A nanobody against ribosomal protein uL23

The surface covered by this nanobody took in a helix and strand near the target's N-terminus, the end of another helix, and the C-terminal loop. It offered both hydrophobic side chains and exposed backbone groups. The target was large ribosomal subunit protein uL23 from Methylococcales, and the binder a single antibody domain of 112 residues.

Target sequence: MKKLDYTRVVLGTVVSEKSMRINELNKQIVLKVDKRSTKSCIKNAVEKLFEVKVKSVHVLNMTGKTKRAGRVLRKKPDWKKAYIILQPGYDIDFTG

Starting nanobody: EVQLVESGGGLVQAGGSLRLSCVASGIDLRNRNVAWYRQPPGNERDWVATILFKNIEYADSVKGRFTVSRDNAKNTLYLQMNSLEPEDTATYYCWDAFDGIWGQGTLVTVSS

In silico complex, binder last:
Amino acid sequence: MKKLDYTRVVLGTVVSEKSMRINELNKQIVLKVDKRSTKSCIKNAVEKLFEVKVKSVHVLNMTGKTKRAGRVLRKKPDWKKAYIILQPGYDIDFTG
Amino acid sequence: EVQLVESGGGLVQAGGSLRLSCVASGIDLRNRNVAWYRQPPGNERDWVATILFKNIEYADSVKGRFTVSRDNAKNTLYLQMNSLEPEDTATYYCWDAFDGIWGQGTLVTVSS
């Protein structure tokens, strides 16, 4: 995983009404991840970065939207949404 | 509009210190993978350090000499560089991995 090492896999949390509800109901964590990452790559990155054990990873590919940047149209990069469930006894504190 | 603006670069003697700042506007650095990169003259950009929530990772070449911190209230990322070496000479960039946004960079020159 040298070129797509674990520090570049997880891009941040997805914060929305839906992602907050999913966390409350199912204890699922919703992350934005590099589109080239696999489920196993994501699992390894999350486990190493946050020192937890991951029970499951589910992914959804997301198309980057086009946005205006001054006089130029620019397509945002495609990305992958990851739904993570941790093994019992593990938690990640995303609040600052 | 989304911007990352680096500052704090300059000329420093070997063994010296500098603190770089990266001020973000239009985005919130709190929940994002944010990193420092550097580009030595005539070379590719090299990863320096990454902060994501409480997790901070450093390249081996800077570990123990550089420290990353984030001030969430000021929406600012810092890079404290100590024990600087001529090999640390580069343009330093902050990078928001979440949206793929680079700052304009700040030049650090370390003279021997």

Binding was never measured, and every structure and outcome described here is a computational prediction. Nanobody residues are numbered sequentially rather than by an antibody scheme. Each trial made one substitution in the reference, meaning the best design up to that point, which was initially the starting nanobody.

In the first trial, the Glu57→Lys variant tied with the reference on predicted affinity. Glu57, in the binder's CDR2 loop, had hydrogen-bonded to target Tyr6 and rested against Thr7. Lysine instead lay against Tyr6 and Leu49 and formed a salt bridge with target Glu51. One set of contacts seemed to offset the other, and glutamate was retained.

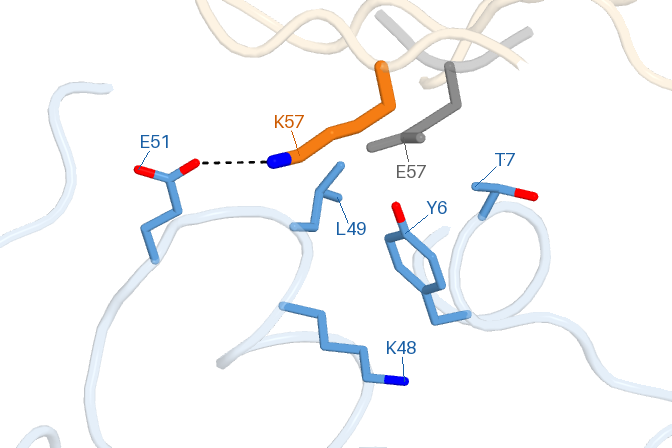
Glu57→Lys near target Tyr6, Thr7, Leu49 and Glu51, with the old side chain gray, the new one orange and target residues blue. These views use one predicted model apiece and draw its polar contacts as dashes; the text counts only contacts that most of the models share.

With Phe98→Trp, in CDR3, predicted binding was preserved. Phenylalanine had covered target Leu11, Gly12 and Lys32. The larger ring left Leu11 and reached Thr13 and Val14, while the backbone hydrogen bond to Lys32 persisted. The added bulk brought no evident benefit and was not adopted.

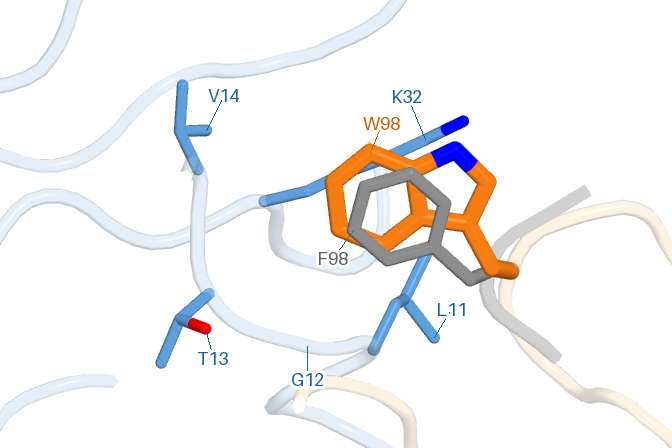
Phe98→Trp beside target Leu11, Gly12, Thr13, Val14 and Lys32.

With Phe98→Ser in place, computed binding was about the same as for the reference. Serine gave up Leu11 and Gly12 but still touched and hydrogen-bonded to target Lys32, and binder Asp99 gained contact with target Lys76. Phe98 stayed, although an aromatic ring appeared dispensable there.

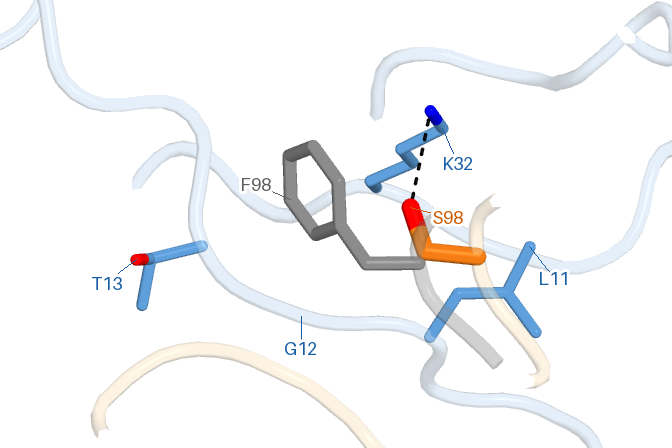
Phe98→Ser beside target Leu11, Gly12, Thr13 and Lys32.

With Glu57→Gln installed, the nanobody was expected to be an equivalent binder. The neutral amide kept both the hydrogen bond to target Tyr6 and the contact with Thr7. Together with the lysine result, this suggested that charge mattered little at position 57. The reference was unchanged.

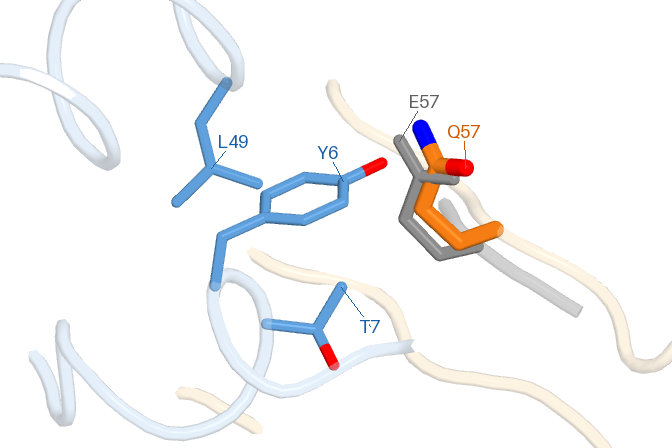
Glu57→Gln near target Tyr6, Thr7 and Leu49.

Carrying Asn55→Ser, in CDR2, the nanobody was predicted to outbind the reference. Asparagine had simply leaned on target Leu49, at the end of a helix. Serine kept that contact and added a hydrogen bond to the Leu49 backbone. Carbonyls at a helix's C-terminal end often lack partners, and a short hydroxyl side chain was plausibly well placed to supply one. This variant became the reference.

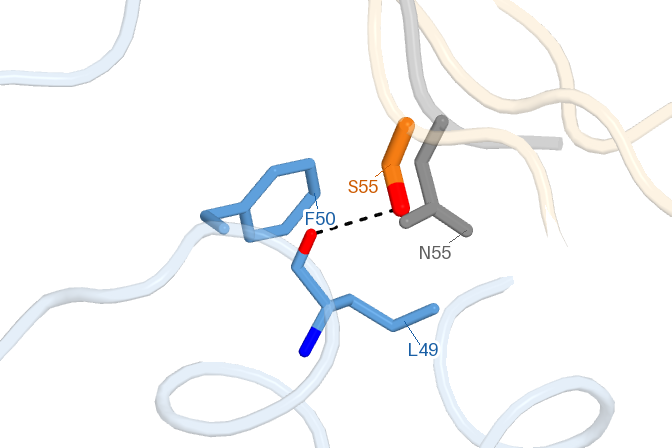
Asn55→Ser beside target Leu49 and Phe50.

In the model, the Phe53→Leu variant bound more strongly than this new reference. The CDR2 phenylalanine had touched target Thr13, Phe50 and Phe94, whereas leucine touched only the two aromatic residues. Binder Asn31 gained contact with target Val15, and Ser55 no longer lay against Leu49, though its hydrogen bond survived. The smaller hydrophobic group may have let neighboring loops settle more comfortably. Leu53 was carried forward with Ser55.

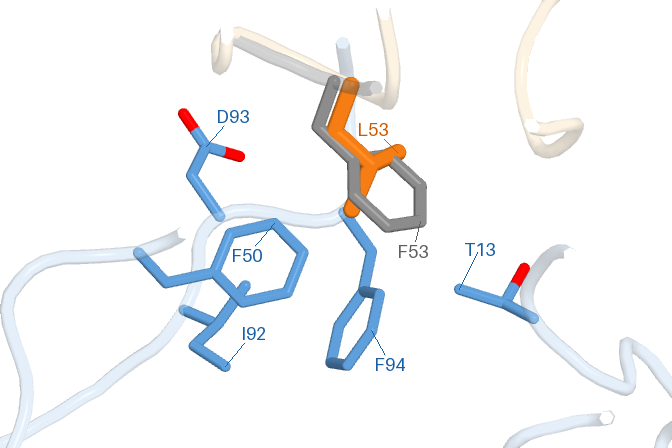
Phe53→Leu among target Thr13, Phe50, Ile92, Asp93 and Phe94.

Against that reference, Leu52→Arg lost heavily on predicted affinity. Leu52, also in CDR2, had nestled against target Val10 and Phe50. The variant could not be placed reliably on the target, so its contacts were unknown. A long, charged side chain was probably hard to accommodate on this hydrophobic patch, and leucine was kept.

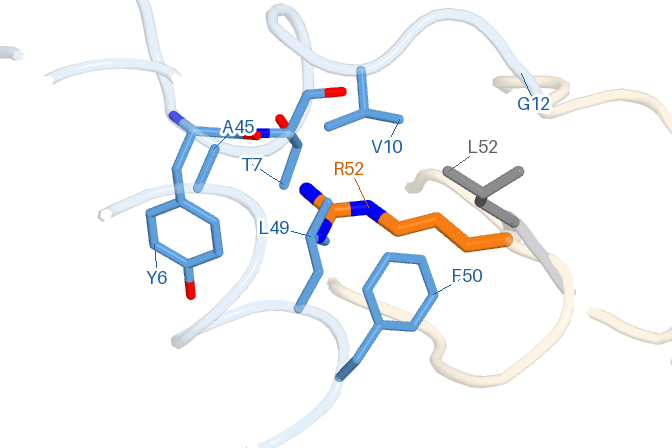
Leu52→Arg, with the variant laid onto the earlier design's pose, near target Tyr6, Val10, Leu49 and Phe50.

With Ser55→Trp, predicted binding was diminished. Tryptophan touched target Phe50, as serine now did, and reached Ile92, but the hydrogen bond to the Leu49 backbone disappeared. Binder Leu53 also lost Phe50, and Asn31 lost Val15. The bulky ring seemed to cost its neighbors more than it contributed, so serine remained.

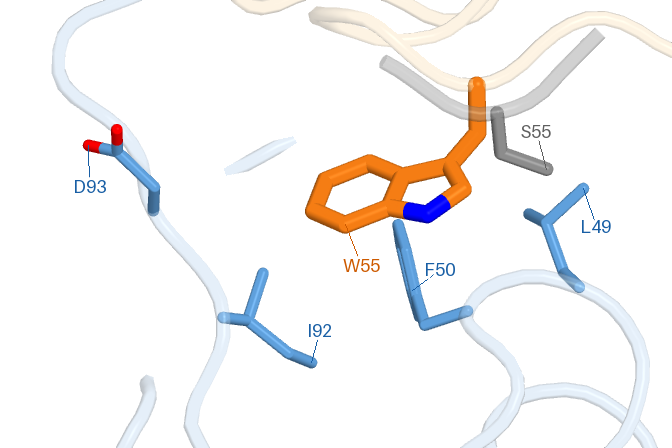
Ser55→Trp near target Leu49, Phe50, Ile92 and Asp93.

With Asn31→Gln in CDR1, modelled binding was about as strong as for the reference. Asn31 had formed a backbone-to-backbone hydrogen bond with target Thr13 and touched Val15. Glutamine retained these contacts and added hydrogen bonds to Thr13 and to the Phe94 backbone. Such bonds may merely have replaced bonds to water, and the substitution was not kept.

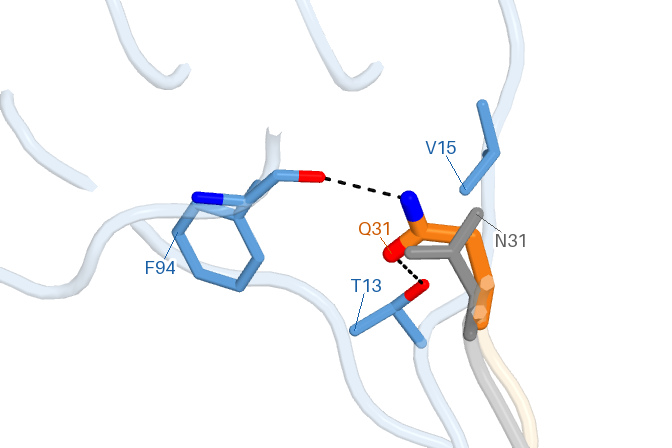
Asn31→Gln beside target Thr13, Val15 and Phe94.

With Asp99→Asn installed, the nanobody was predicted to be an inferior binder. This CDR3 aspartate had only grazed target Lys32, and asparagine made no lasting contact. Direct contacts explained little here, though removing a negative charge near a lysine could have weakened a longer-range attraction. Asp99 was retained.

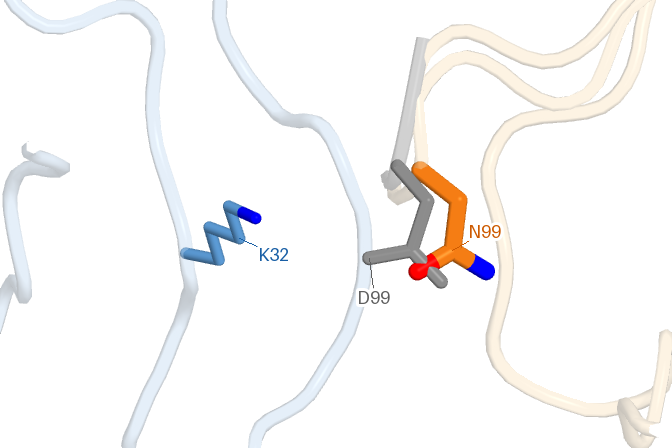
Asp99→Asn near target Lys32.

Bearing Ser55→Pro, the binder was computed to fall far short of the reference. Proline lost the hydrogen bond to target Leu49 and the contact with Phe50, finding no stable partner. Binder Ile56 moved against Leu49, but several other interactions vanished, including the salt bridge from binder Lys54 to target Asp93. Proline offers no hydrogen-bond donor and restricts the backbone, which may have distorted CDR2. Serine again stayed.

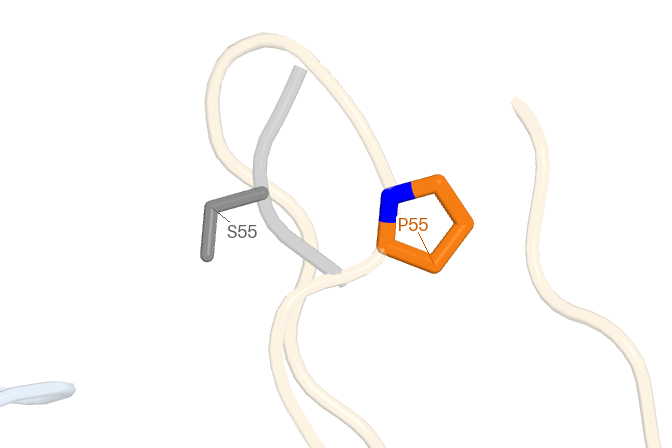
Ser55→Pro, with the old binder laid onto the new pose and no target residue close enough to be drawn.

The Asn31→Lys variant was predicted to bind less strongly than the reference. Backbone hydrogen bonding to target Thr13 persisted, and binder Leu53 gained contact with that residue, but position 31 no longer touched Val15. Since glutamine had been tolerated, the charge or the lost Val15 contact seemed a likelier cause than simple lengthening. Asn31 remained.

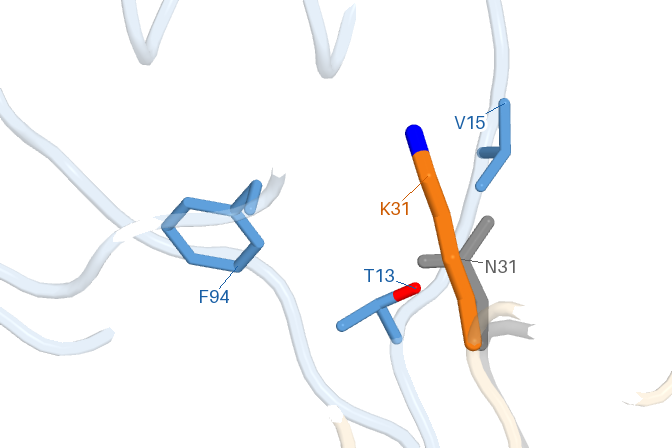
Asn31→Lys beside target Thr13, Val15 and Phe94.

Against the reference, Ala97→Phe lost by a wide margin on predicted affinity. The CDR3 alanine had just brushed target Leu11. Phenylalanine lay against target Arg8 instead, and the binder's pose shifted. Binder Phe98 lost its Gly12 contact and its hydrogen bond to Lys32, while Glu57 stopped resting on Tyr6. There was apparently no room for a ring in the original pose, and alanine was kept.

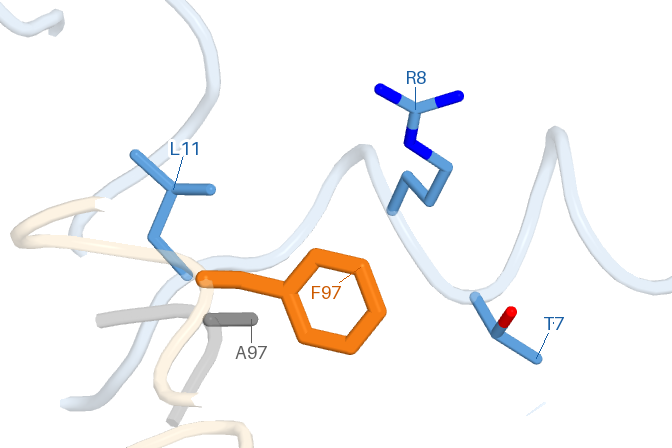
Ala97→Phe near target Thr7, Arg8 and Leu11.

With Arg30→Lys, in CDR1, computed binding was preserved. Arginine had made only glancing contact with target Thr95, and lysine lightly touched Phe94 and Thr95. An exchange of positive side chains at the rim of the interface appeared to matter little, and the reference stood.

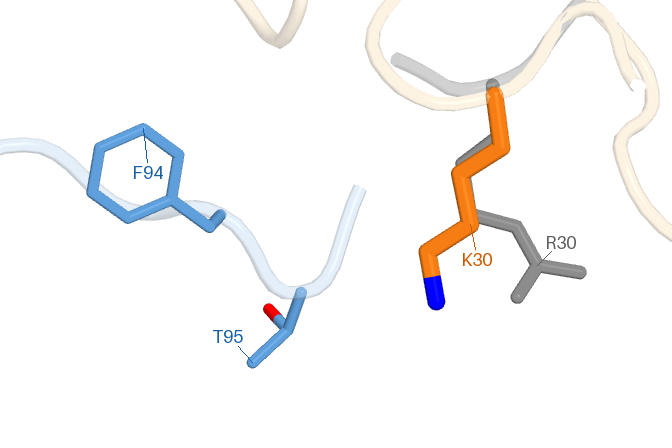
Arg30→Lys near target Phe94 and Thr95.

With Thr50→Glu in place, predicted binding was much weaker than for the reference. Both the binder's CDR2 threonine and its replacement sat against target Thr7, so the contacts did not account for the loss. One possibility was the cost of partly burying a carboxylate with no compensating charge. Threonine was retained.

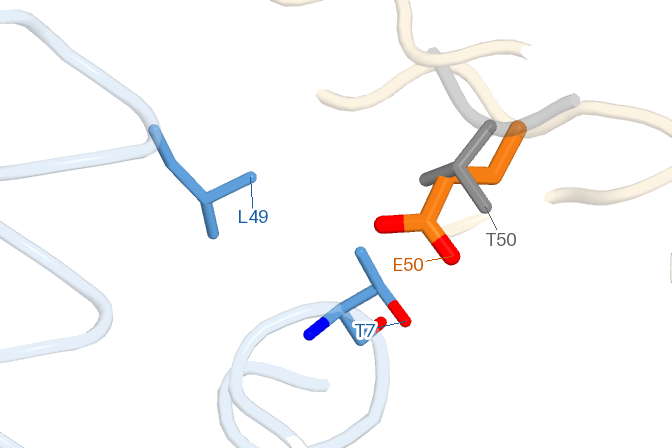
Thr50→Glu near target Thr7 and Leu49.

With Asn33→His installed, the nanobody was expected to be a markedly inferior binder. Like the CDR1 asparagine, histidine hydrogen-bonded to the backbone of target Thr7 and Val10, paired its own backbone with Leu11, and touched that leucine. The losses lay elsewhere: binder Thr50, Glu57 and Phe98 no longer rested on target Thr7, Tyr6 and Leu11, respectively. The larger ring may have propped the surfaces apart, and it was not adopted.

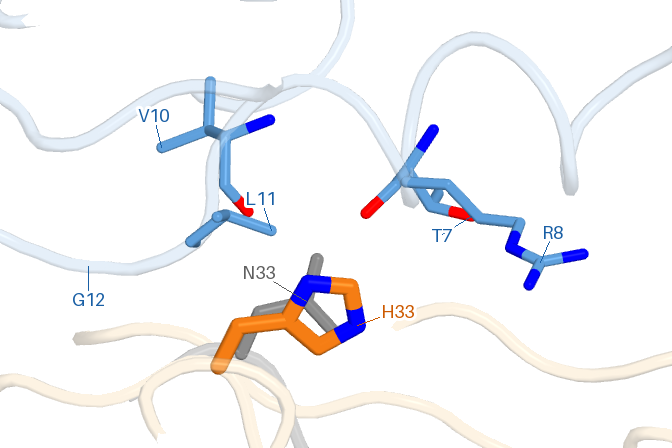
Asn33→His among target Thr7, Arg8, Val10, Leu11 and Gly12.

The best design overall thus combined Asn55→Ser and Phe53→Leu. It was predicted to bind far better than the starting nanobody, although confidence in its modelled interface was only moderate.

Final nanobody: EVQLVESGGGLVQAGGSLRLSCVASGIDLRNRNVAWYRQPPGNERDWVATILLKSIEYADSVKGRFTVSRDNAKNTLYLQMNSLEPEDTATYYCWDAFDGIWGQGTLVTVSS

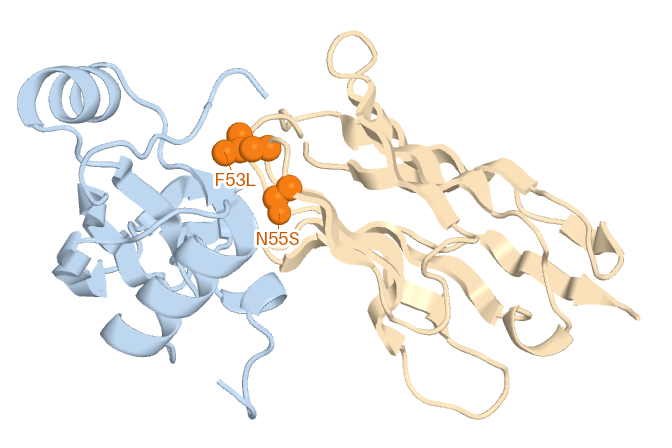
The final complex, with the target pale blue, the binder pale orange and the side chains that differ from the start shown as orange spheres.

For this target, the predictions favored a close fit of modestly sized side chains. CDR1 held the target backbone from Thr7 to Thr13, best served by asparagine at binder position 33 and a neutral amide at 31. CDR2 supplied the hydrophobic center, with leucines at 52 and 53 against target Val10, Phe50 and Phe94. Beside them, the models favored serine at 55 for bonding to the Leu49 backbone and threonine at 50 against Thr7, and showed Lys54 paired with target Asp93. In CDR3, they preferred a small residue at 97 and aspartate at 99.

Binder positions 30, 57 and 98 tolerated the alternatives tried, with no predicted gain. The predictions argued against introducing charge at 31, 50 or 52, placing rings at 33, 55 or 97, and removing the charge at 99. Additional contacts alone did not ensure stronger predicted binding, and a substitution was best judged together with its effect on the neighboring residues.